# Reading an antibody's footprint on an LprI-type domain from Acetobacter

The binder here is an antibody Fv, a heavy-chain and a light-chain variable domain, and it covers a mostly helical surface. That surface mixes aromatic rings with a run of acidic side chains, and a nearby loop adds greasy and proline-rich edges. The target is the lysozyme inhibitor LprI N-terminal domain-containing protein from Acetobacter, and the sequence shown may be only one domain of it. Every structure and every outcome below is computed, not measured, so laboratory results could turn out differently.

Target sequence: MSAILEDRPASFPGLATSHNHPAAISSRIGLLRAQNEILLQHAEALERYREACAASENPEGASAWHRLANLARNEAHWFSFRADVLEDSAKHILEPKKCA

Starting antibody, heavy chain then light chain: VH: EVQLVQSGAEVKKPGASVKVSCKASGYTSTGASMHWVRQAPGQGLEWMGRITLNNGNTNYAQKFQGRVTMTRDTSISTAYMELSRLRSDDTAVYYCARGNLIYWGQGTLVTVSS VL: QSVLTQPPSVSEAPRQRVTISCSGSSSNIGDNAVHWYQQLPGKAPKLLIYYNDKRRAGVSDRFSGSKSGTSASLAISGLQSEDEADYYCAAYDYILNEDVFGGGTKLTVL

The two are predicted to dock like this:
Amino acid sequence: MSAILEDRPASFPGLATSHNHPAAISSRIGLLRAQNEILLQHAEALERYREACAASENPEGASAWHRLANLARNEAHWFSFRADVLEDSAKHILEPKKCA
Amino acid sequence: EVQLVQSGAEVKKPGASVKVSCKASGYTSTGASMHWVRQAPGQGLEWMGRITLNNGNTNYAQKFQGRVTMTRDTSISTAYMELSRLRSDDTAVYYCARGNLIYWGQGTLVTVSS
Amino acid sequence: QSVLTQPPSVSEAPRQRVTISCSGSSSNIGDNAVHWYQQLPGKAPKLLIYYNDKRRAGVSDRFSGSKSGTSASLAISGLQSEDEADYYCAAYDYILNEDVFGGGTKLTVL
Repeated sequence: MSAILEDRPASFPGLATSHNHPAAISSRIGLLRAQNEILLQHAEALERYREACAASENPEGASAWHRLANLARNEAHWFSFRADVLEDSAKHILEPKKCA
Repeated sequence: EVQLVQSGAEVKKPGASVKVSCKASGYTSTGASMHWVRQAPGQGLEWMGRITLNNGNTNYAQKFQGRVTMTRDTSISTAYMELSRLRSDDTAVYYCARGNLIYWGQGTLVTVSS
Repeated sequence: QSVLTQPPSVSEAPRQRVTISCSGSSSNIGDNAVHWYQQLPGKAPKLLIYYNDKRRAGVSDRFSGSKSGTSASLAISGLQSEDEADYYCAAYDYILNEDVFGGGTKLTVL
């Protein structure tokens, strides 16, 4: 019994690794998008603390919580961006190939 | 291959609203956002906002807050941008773009004239 | 009115090299990646460079990007007539919570 010499499609130079499998790439994209969602939820929670400070006439506290919410949204943006770039760079692997 | 196809050109009068559609085809995930960017004639690109496709959450540029509404219908892979209370300086080509501005639609010319 | 500042135009002879600058602030270019778009006449913008210096698949190695501090640069070597286009830098601004563009730079190949 002999294995097929190449069980993966052609790849870019320097990109061939075991984690180029479609399922592995999809899992990495899914993780990045989950991290984005968690950070956006965290930013919303931080905005609730901002609201509490505003209701208590504490503008310095409100400003501090708003700044932390902005930083959480910045990190969320990085995870969303990484997910989108990985998806674009790997789309040839993620799309099912047609039988020839 | 991801393709974004937008609805056709529109001519509107001041005070009206316009709703532009953007239909996606090819491999796309519902976790990505659809962005809207406009370009007035002879001018640069202006980011209007985005909608996260899986949950409908929106983020609008401050300039358009109160006049723009972004929606989506995931069953037909289509996003929408509606701009209300149009004025002549809203004349522009309106683009949809997906995946943090990686894939772009062909643009929709909206002309606002009295 | 653009948040990022670009020269309105640049020009250079064929086969030469040109650079296009983009200037921002700590909340955009300082903390976030810069992306570069080419817009050919009558066409939608096309992503060329992402994450400061990475070329999108299919983009010629004549295009390169760099970032330092709150400024970025797009370089185009071996200029060809088909490079005539408008070029935009873009970045996320985390204080505005918006994507922001430069005003655009028109490249003319003389």

Numbers run sequentially along each chain. At the start, heavy-chain CDR-H3 faces the target's acidic residues: N100 hydrogen-bonds to D84, and Y103 hydrogen-bonds to D88. In the light chain, N32 hydrogen-bonds to target N74 and W78, Y50 and Y51 lie against F81, R56 forms a salt bridge with D88, and Y94 covers N70, L71 and N74. Each step below changes two binder residues and is compared with the best design so far, the baseline.

## From F12 to the acidic residues D84 and E87

The first step pairs heavy-chain G31Y, in CDR-H1, with light-chain Y50M, a framework position. The calculation disfavors it, and the baseline stays as it was. Heavy-chain Y31 now packs against target R33, which the glycine only grazed. Light-chain M50 keeps Y50's contact with V85 but exchanges F81 for F12. New contacts appear at both positions, so the contacts do not explain the loss.

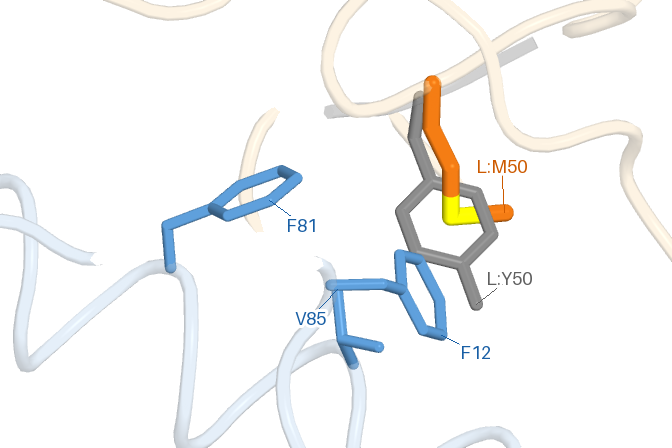
Light-chain Y50M with target residues F12, F81 and V85; the old side chain is gray, the new one orange and the target's residues blue. Only one of the repeated predictions is pictured each time, with dashes for its possible hydrogen bonds; some don't hold up in repeat predictions, and the text doesn't count them.

Next come heavy-chain N100S, in CDR-H3, and light-chain D31Q, in CDR-L1. This pair is favored by the calculation and becomes the baseline. Heavy-chain S100 keeps everything N100 had: packing on F81 and D84, and hydrogen bonds to D84 from both its side chain and its backbone. Light-chain D31 only brushed N74 and W78, whereas Q31 packs on L5 and hydrogen-bonds to its backbone. The longer, uncharged glutamine may help by reaching L5, though the two changes are not separated.

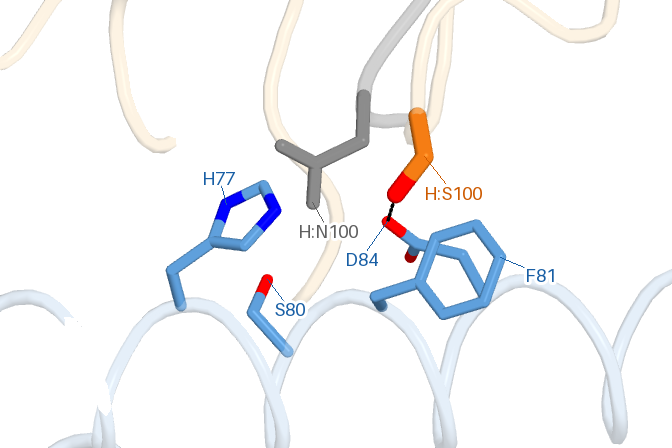
Heavy-chain N100S with target residues H77, S80, F81 and D84.

Heavy-chain Y27I/G99H follows, one change in CDR-H1 and one in CDR-H3. It too is favored by the calculation, and both changes are carried forward. Y27 hydrogen-bonded to E87 and packed on E87, L94 and E95; I27 holds no steady contact. G99 merely grazed D84, while H99 packs on D84 and E87 and hydrogen-bonds to E87. A plausible reading is that the polar ring of histidine makes up for what position 27 gives away.

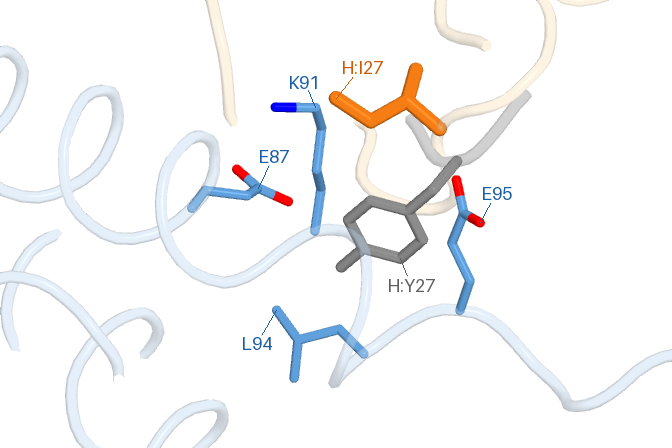
Heavy-chain Y27I with target residues E87, K91, L94 and E95.

## The light-chain loops around W78 and N74

Heavy-chain Y103N is now joined by light-chain Y51I, in CDR-L2. The calculation strongly disfavors the pair, so the baseline is kept. Heavy-chain N103 still hydrogen-bonds to D88 but no longer packs on it. Light-chain Y51 packed on F12, W78 and F81, and I51 retains only F81. Losing the ring at heavy-chain 103 is one possible cause, but this step cannot isolate it.

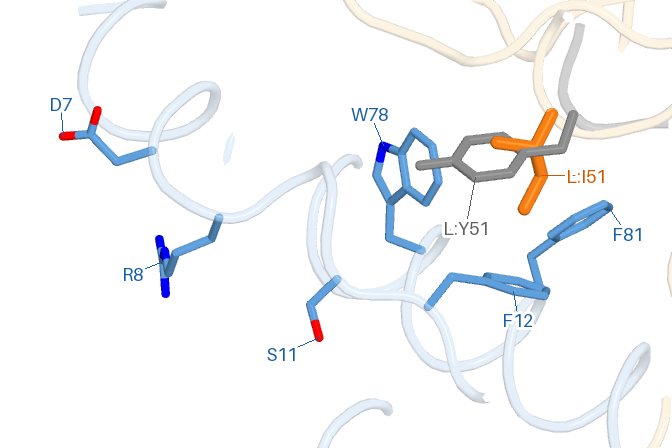
Light-chain Y51I with target residues D7, R8, S11, F12, W78 and F81.

Two small changes in the first loops come next, heavy-chain A32S and light-chain A33G. Together they are favored by the calculation and form the new baseline. Heavy-chain S32 grazes R33 and D84 just as A32 did, and light-chain G33 gives up a faint touch on W78. The shifts happen nearby: light-chain N32 drops its hydrogen bond to W78, Y50 regains F81, and the Y51 side chain hydrogen-bonds to the backbone of P9. The smaller glycine may let the light chain settle differently, but the contacts don't settle the matter.

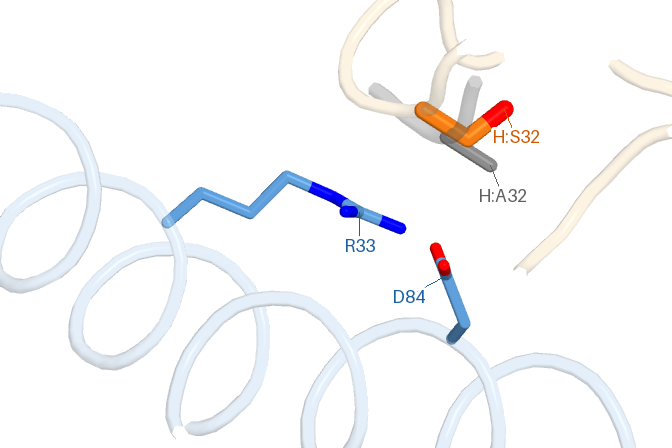
Heavy-chain A32S with target residues R33 and D84.

The following step combines heavy-chain I27L with light-chain Y94D, in CDR-L3. It is disfavored by the calculation and is not carried forward. Heavy-chain L27 grazes E87 much as I27 does. Light-chain Y94 packed on N70, L71 and N74; D94 hydrogen-bonds to N74 and packs there, but leaves N70 and L71. The short, charged side chain probably covers this patch less well than a broad ring.

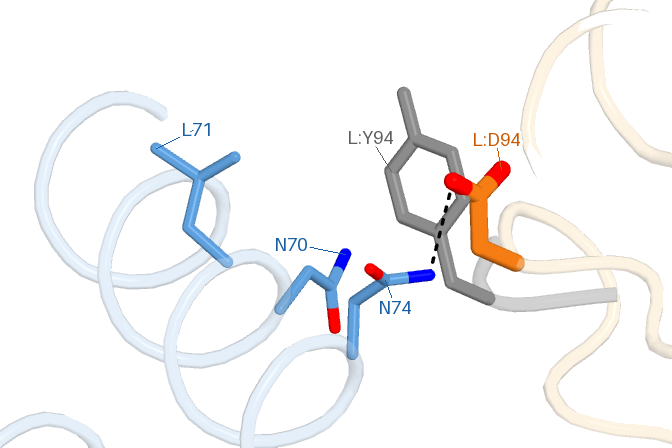
Light-chain Y94D with target residues N70, L71 and N74.

Heavy-chain G26H and light-chain N32L are tried together next, and the calculation strongly disfavors them. The baseline is unchanged. Heavy-chain H26 finds no steady contact, where G26 had grazed E95. Light-chain L32 packs on N74, H77 and W78 but loses N32's hydrogen bond to N74. A likely factor is that a greasy side chain cannot satisfy polar N74. Light-chain Y50 and Y51 also both lose F12.

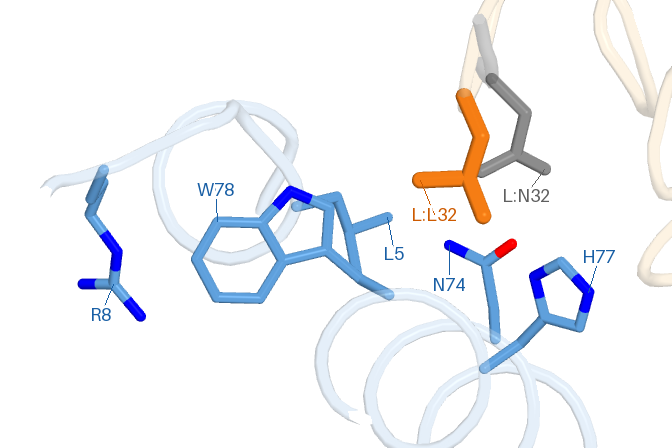
Light-chain N32L with target residues L5, R8, N74, H77 and W78.

## CDR-H3 and the light-chain residues beside it

Heavy-chain H99R arrives with light-chain N97W, in CDR-L3. This step is strongly disfavored by the calculation, and the baseline holds. Heavy-chain R99 keeps the packing on D84 and E87 and turns the hydrogen bond to E87 into a salt bridge, yet it also sits near R33, which carries the same charge. That repulsion may be part of the cost. Light-chain W97 gains packing on R73 and a hydrogen bond to N70, so added contacts alone do not rescue the pair.

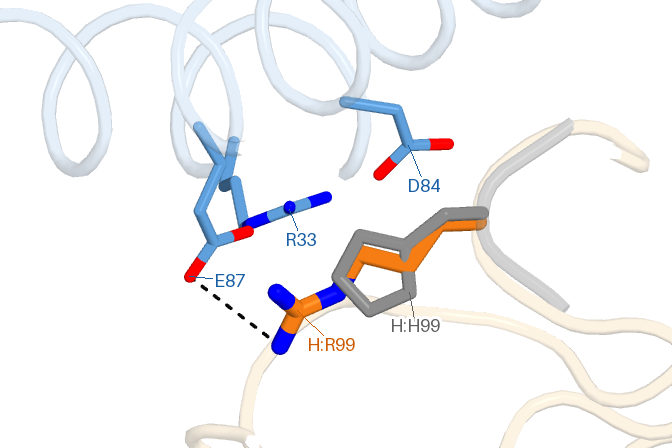
Heavy-chain H99R with target residues R33, D84 and E87.

Heavy-chain N57D, in CDR-H2, is paired with light-chain R56K. The calculation sees no real difference, and the baseline stays. Position 57 has no steady contact with the target before or after. Light-chain K56 keeps the salt bridge with D88 and, like R56, lies near similarly charged K91. Preserving the positive charge probably explains the even result.

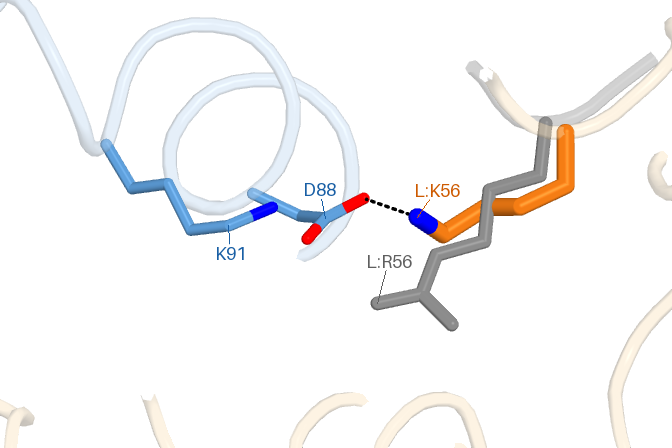
Light-chain R56K with target residues D88 and K91.

The next step brings in heavy-chain S100L and light-chain Y94R. It is strongly disfavored by the calculation and goes no further. Heavy-chain L100 still packs on F81 and keeps its backbone hydrogen bond to D84, but loses the serine side chain's hydrogen bond and packing there. Light-chain R94 still packs on N70, L71 and N74. Leucine's inability to hydrogen-bond with acidic D84 is a reasonable suspect, though R94 may share the blame.

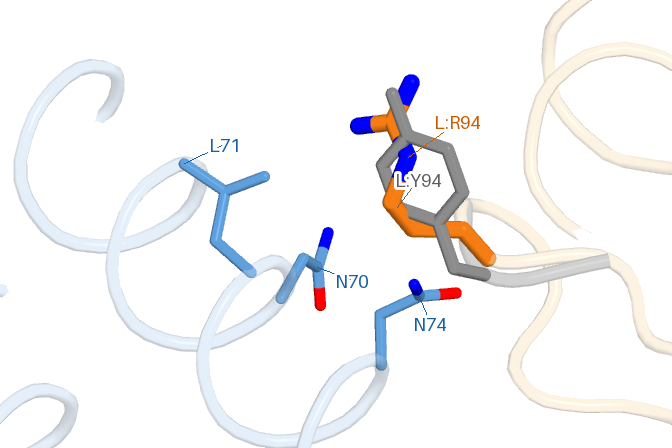
Light-chain Y94R with target residues N70, L71 and N74.

Heavy-chain H99G returns that position to its starting residue, alongside light-chain N97K. The calculation disfavors this pair, leaving the baseline in place. Heavy-chain G99 only grazes D84 and loses E87 altogether, and S29 in the same chain loses its hydrogen bond to E87. Light-chain K97 sits near R73, a like charge. The missing histidine and the new repulsion could each contribute.

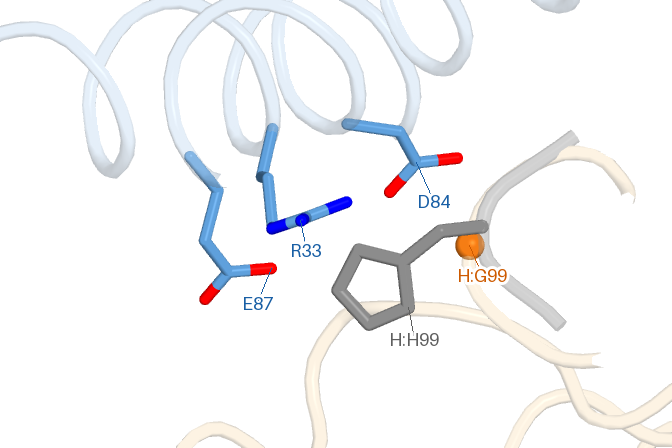
Heavy-chain H99G with target residues R33, D84 and E87.

Heavy-chain S100V is then combined with light-chain Y94V. The pair is disfavored by the calculation, and the baseline remains. Heavy-chain V100 packs on F81 and D84 and keeps the backbone hydrogen bond to D84, but not the side-chain one. Light-chain V94 holds N70 and N74 and loses L71. Both positions trade a side chain that can hydrogen-bond for a purely greasy one, which may be the problem.

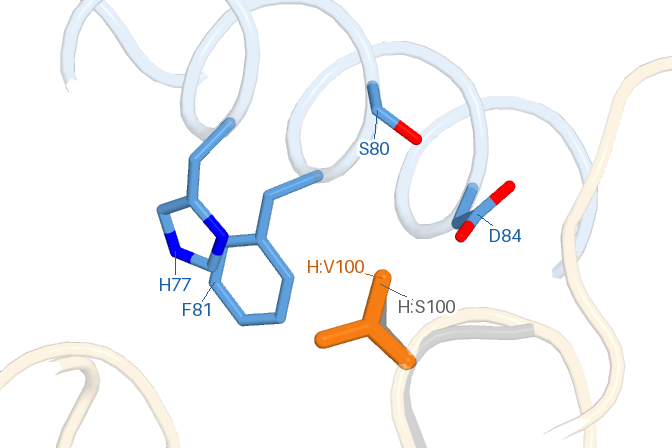
Heavy-chain S100V with target residues H77, S80, F81 and D84.

## Between D88 and the F12 loop

Heavy-chain I102R/Y103H changes two neighbors in CDR-H3. By the calculation it is about even with the baseline, which is kept. I102 packed on V85 and D88; R102 gives up V85 but adds a salt bridge with D88. H103 preserves both the hydrogen bond to D88 and the packing on it. The new salt bridge may offset the lost greasy contact.

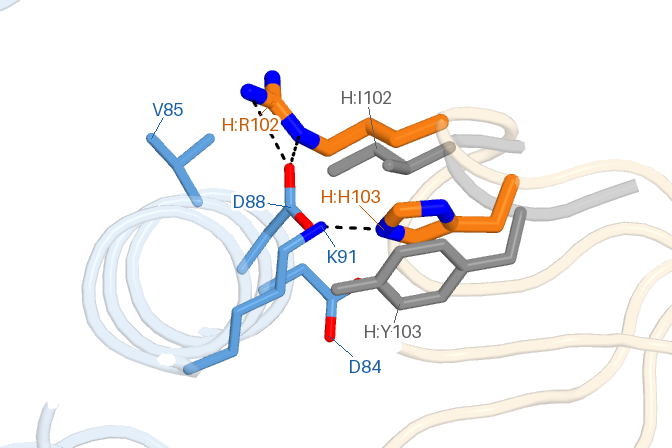
Heavy-chain I102R/Y103H with target residues D84, V85, D88 and K91.

Heavy-chain Y103W now accompanies light-chain Y50T. Again the calculation neither favors nor disfavors the step, and the baseline stands. Heavy-chain W103 hydrogen-bonds to D88 and packs on it as Y103 does. Light-chain Y50 packed on F12, F81 and V85, while T50 only grazes the last two. Keeping a ring at 103 may help hold the result level.

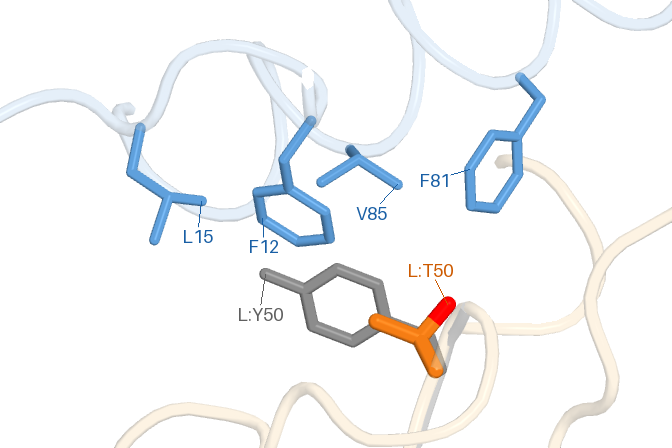
Light-chain Y50T with target residues F12, L15, F81 and V85.

Heavy-chain G26T/I102F is the next pair. It comes out level in the calculation, so nothing is carried forward. T26 has no steady contact, and F102 stays on D88 but leaves V85. In the light chain, Y50 loses F12 and F81, and Y51 loses its hydrogen bond to P9. The contacts do not show what balances these losses.

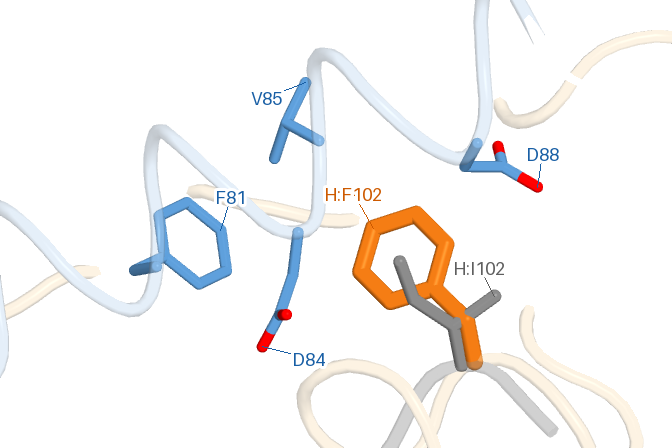
Heavy-chain I102F with target residues F81, D84, V85 and D88.

Light-chain Y50E/Y51A removes two adjacent tyrosines. The calculation rates it about the same as the baseline, which stays. E50 only grazes V85. Y51 packed on R8, F12, W78 and F81 and hydrogen-bonded to the backbone of P9, whereas A51 keeps F81 alone. So much lost contact for so little predicted effect is not explained by the contacts.

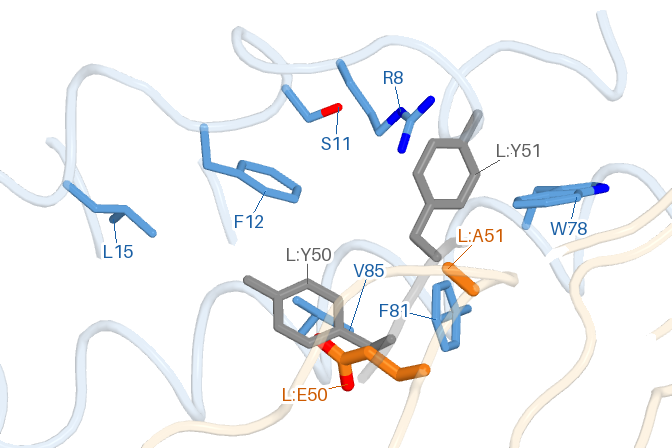
Light-chain Y50E/Y51A with target residues R8, S11, F12, L15, W78, F81 and V85.

Light-chain H35Y/Y51K changes one residue in CDR-L1 and one in CDR-L2. It is disfavored by the calculation, and the baseline is retained. Y35 still packs on F81, as H35 does. K51 packs only on W78, losing R8, F12, F81 and the hydrogen bond to P9. A positive charge in a region that includes R8 may suit the site poorly, but H35Y could also matter.

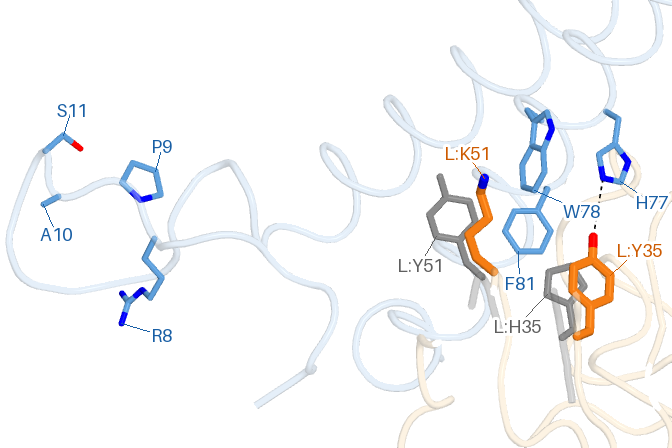
Light-chain H35Y/Y51K with target residues R8, P9, A10, S11, H77, W78 and F81.

The best design is therefore the baseline set by heavy-chain A32S with light-chain A33G. It also carries heavy-chain Y27I/G99H/N100S and light-chain D31Q, and the calculation strongly favors it over the starting antibody.

Final antibody, heavy chain then light chain: VH: EVQLVQSGAEVKKPGASVKVSCKASGITSTGSSMHWVRQAPGQGLEWMGRITLNNGNTNYAQKFQGRVTMTRDTSISTAYMELSRLRSDDTAVYYCARHSLIYWGQGTLVTVSS VL: QSVLTQPPSVSEAPRQRVTISCSGSSSNIGQNGVHWYQQLPGKAPKLLIYYNDKRRAGVSDRFSGSKSGTSASLAISGLQSEDEADYYCAAYDYILNEDVFGGGTKLTVL

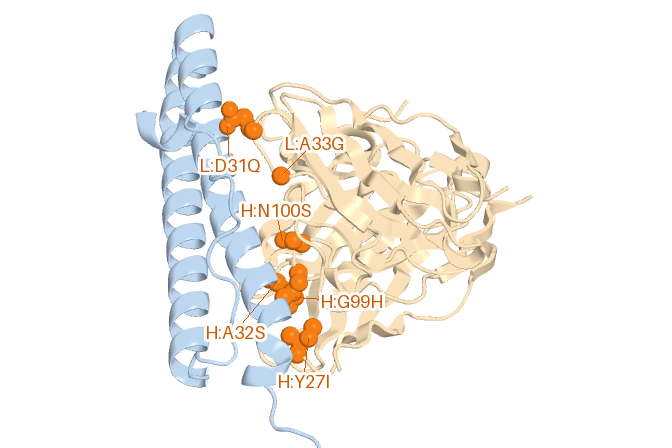
The whole final complex, with the target in pale blue, the binder in pale orange and the side chains that differ from the start as orange spheres.

## What this surface wants from a binder

The predictions favor a CDR-H3 that meets the target's acidic residues with polar groups and rings. At heavy-chain 100, a small side chain that hydrogen-bonds to D84 looks best; leucine and valine both fare worse, though each came with a change at light-chain 94. At heavy-chain 99, histidine facing D84 and E87 does better than glycine or arginine, again with partner changes clouding the comparison. Heavy-chain 103 seems to want a ring against D88: tyrosine, histidine and tryptophan come out level, while the step with asparagine falls far behind.

In the light chain, tyrosine at 94 is the predicted choice over N70, L71 and N74, since every step that replaces it loses ground. Asparagine at 32 suits polar N74 better than leucine appears to, and a positive charge at 56 pairs with D88 as either arginine or lysine. Heavy-chain 102 and light-chain 50 look more forgiving. Light-chain 51 is ambiguous, because alanine is tolerated in one pairing while isoleucine and lysine appear in disfavored ones.

What to avoid, on these predictions, is a greasy side chain in place of a hydrogen bond to D84 or N74, and extra positive charge near R33 or R73. Contact counting is also a poor guide here: some steps gain contacts and are disfavored, while others lose many and stay level.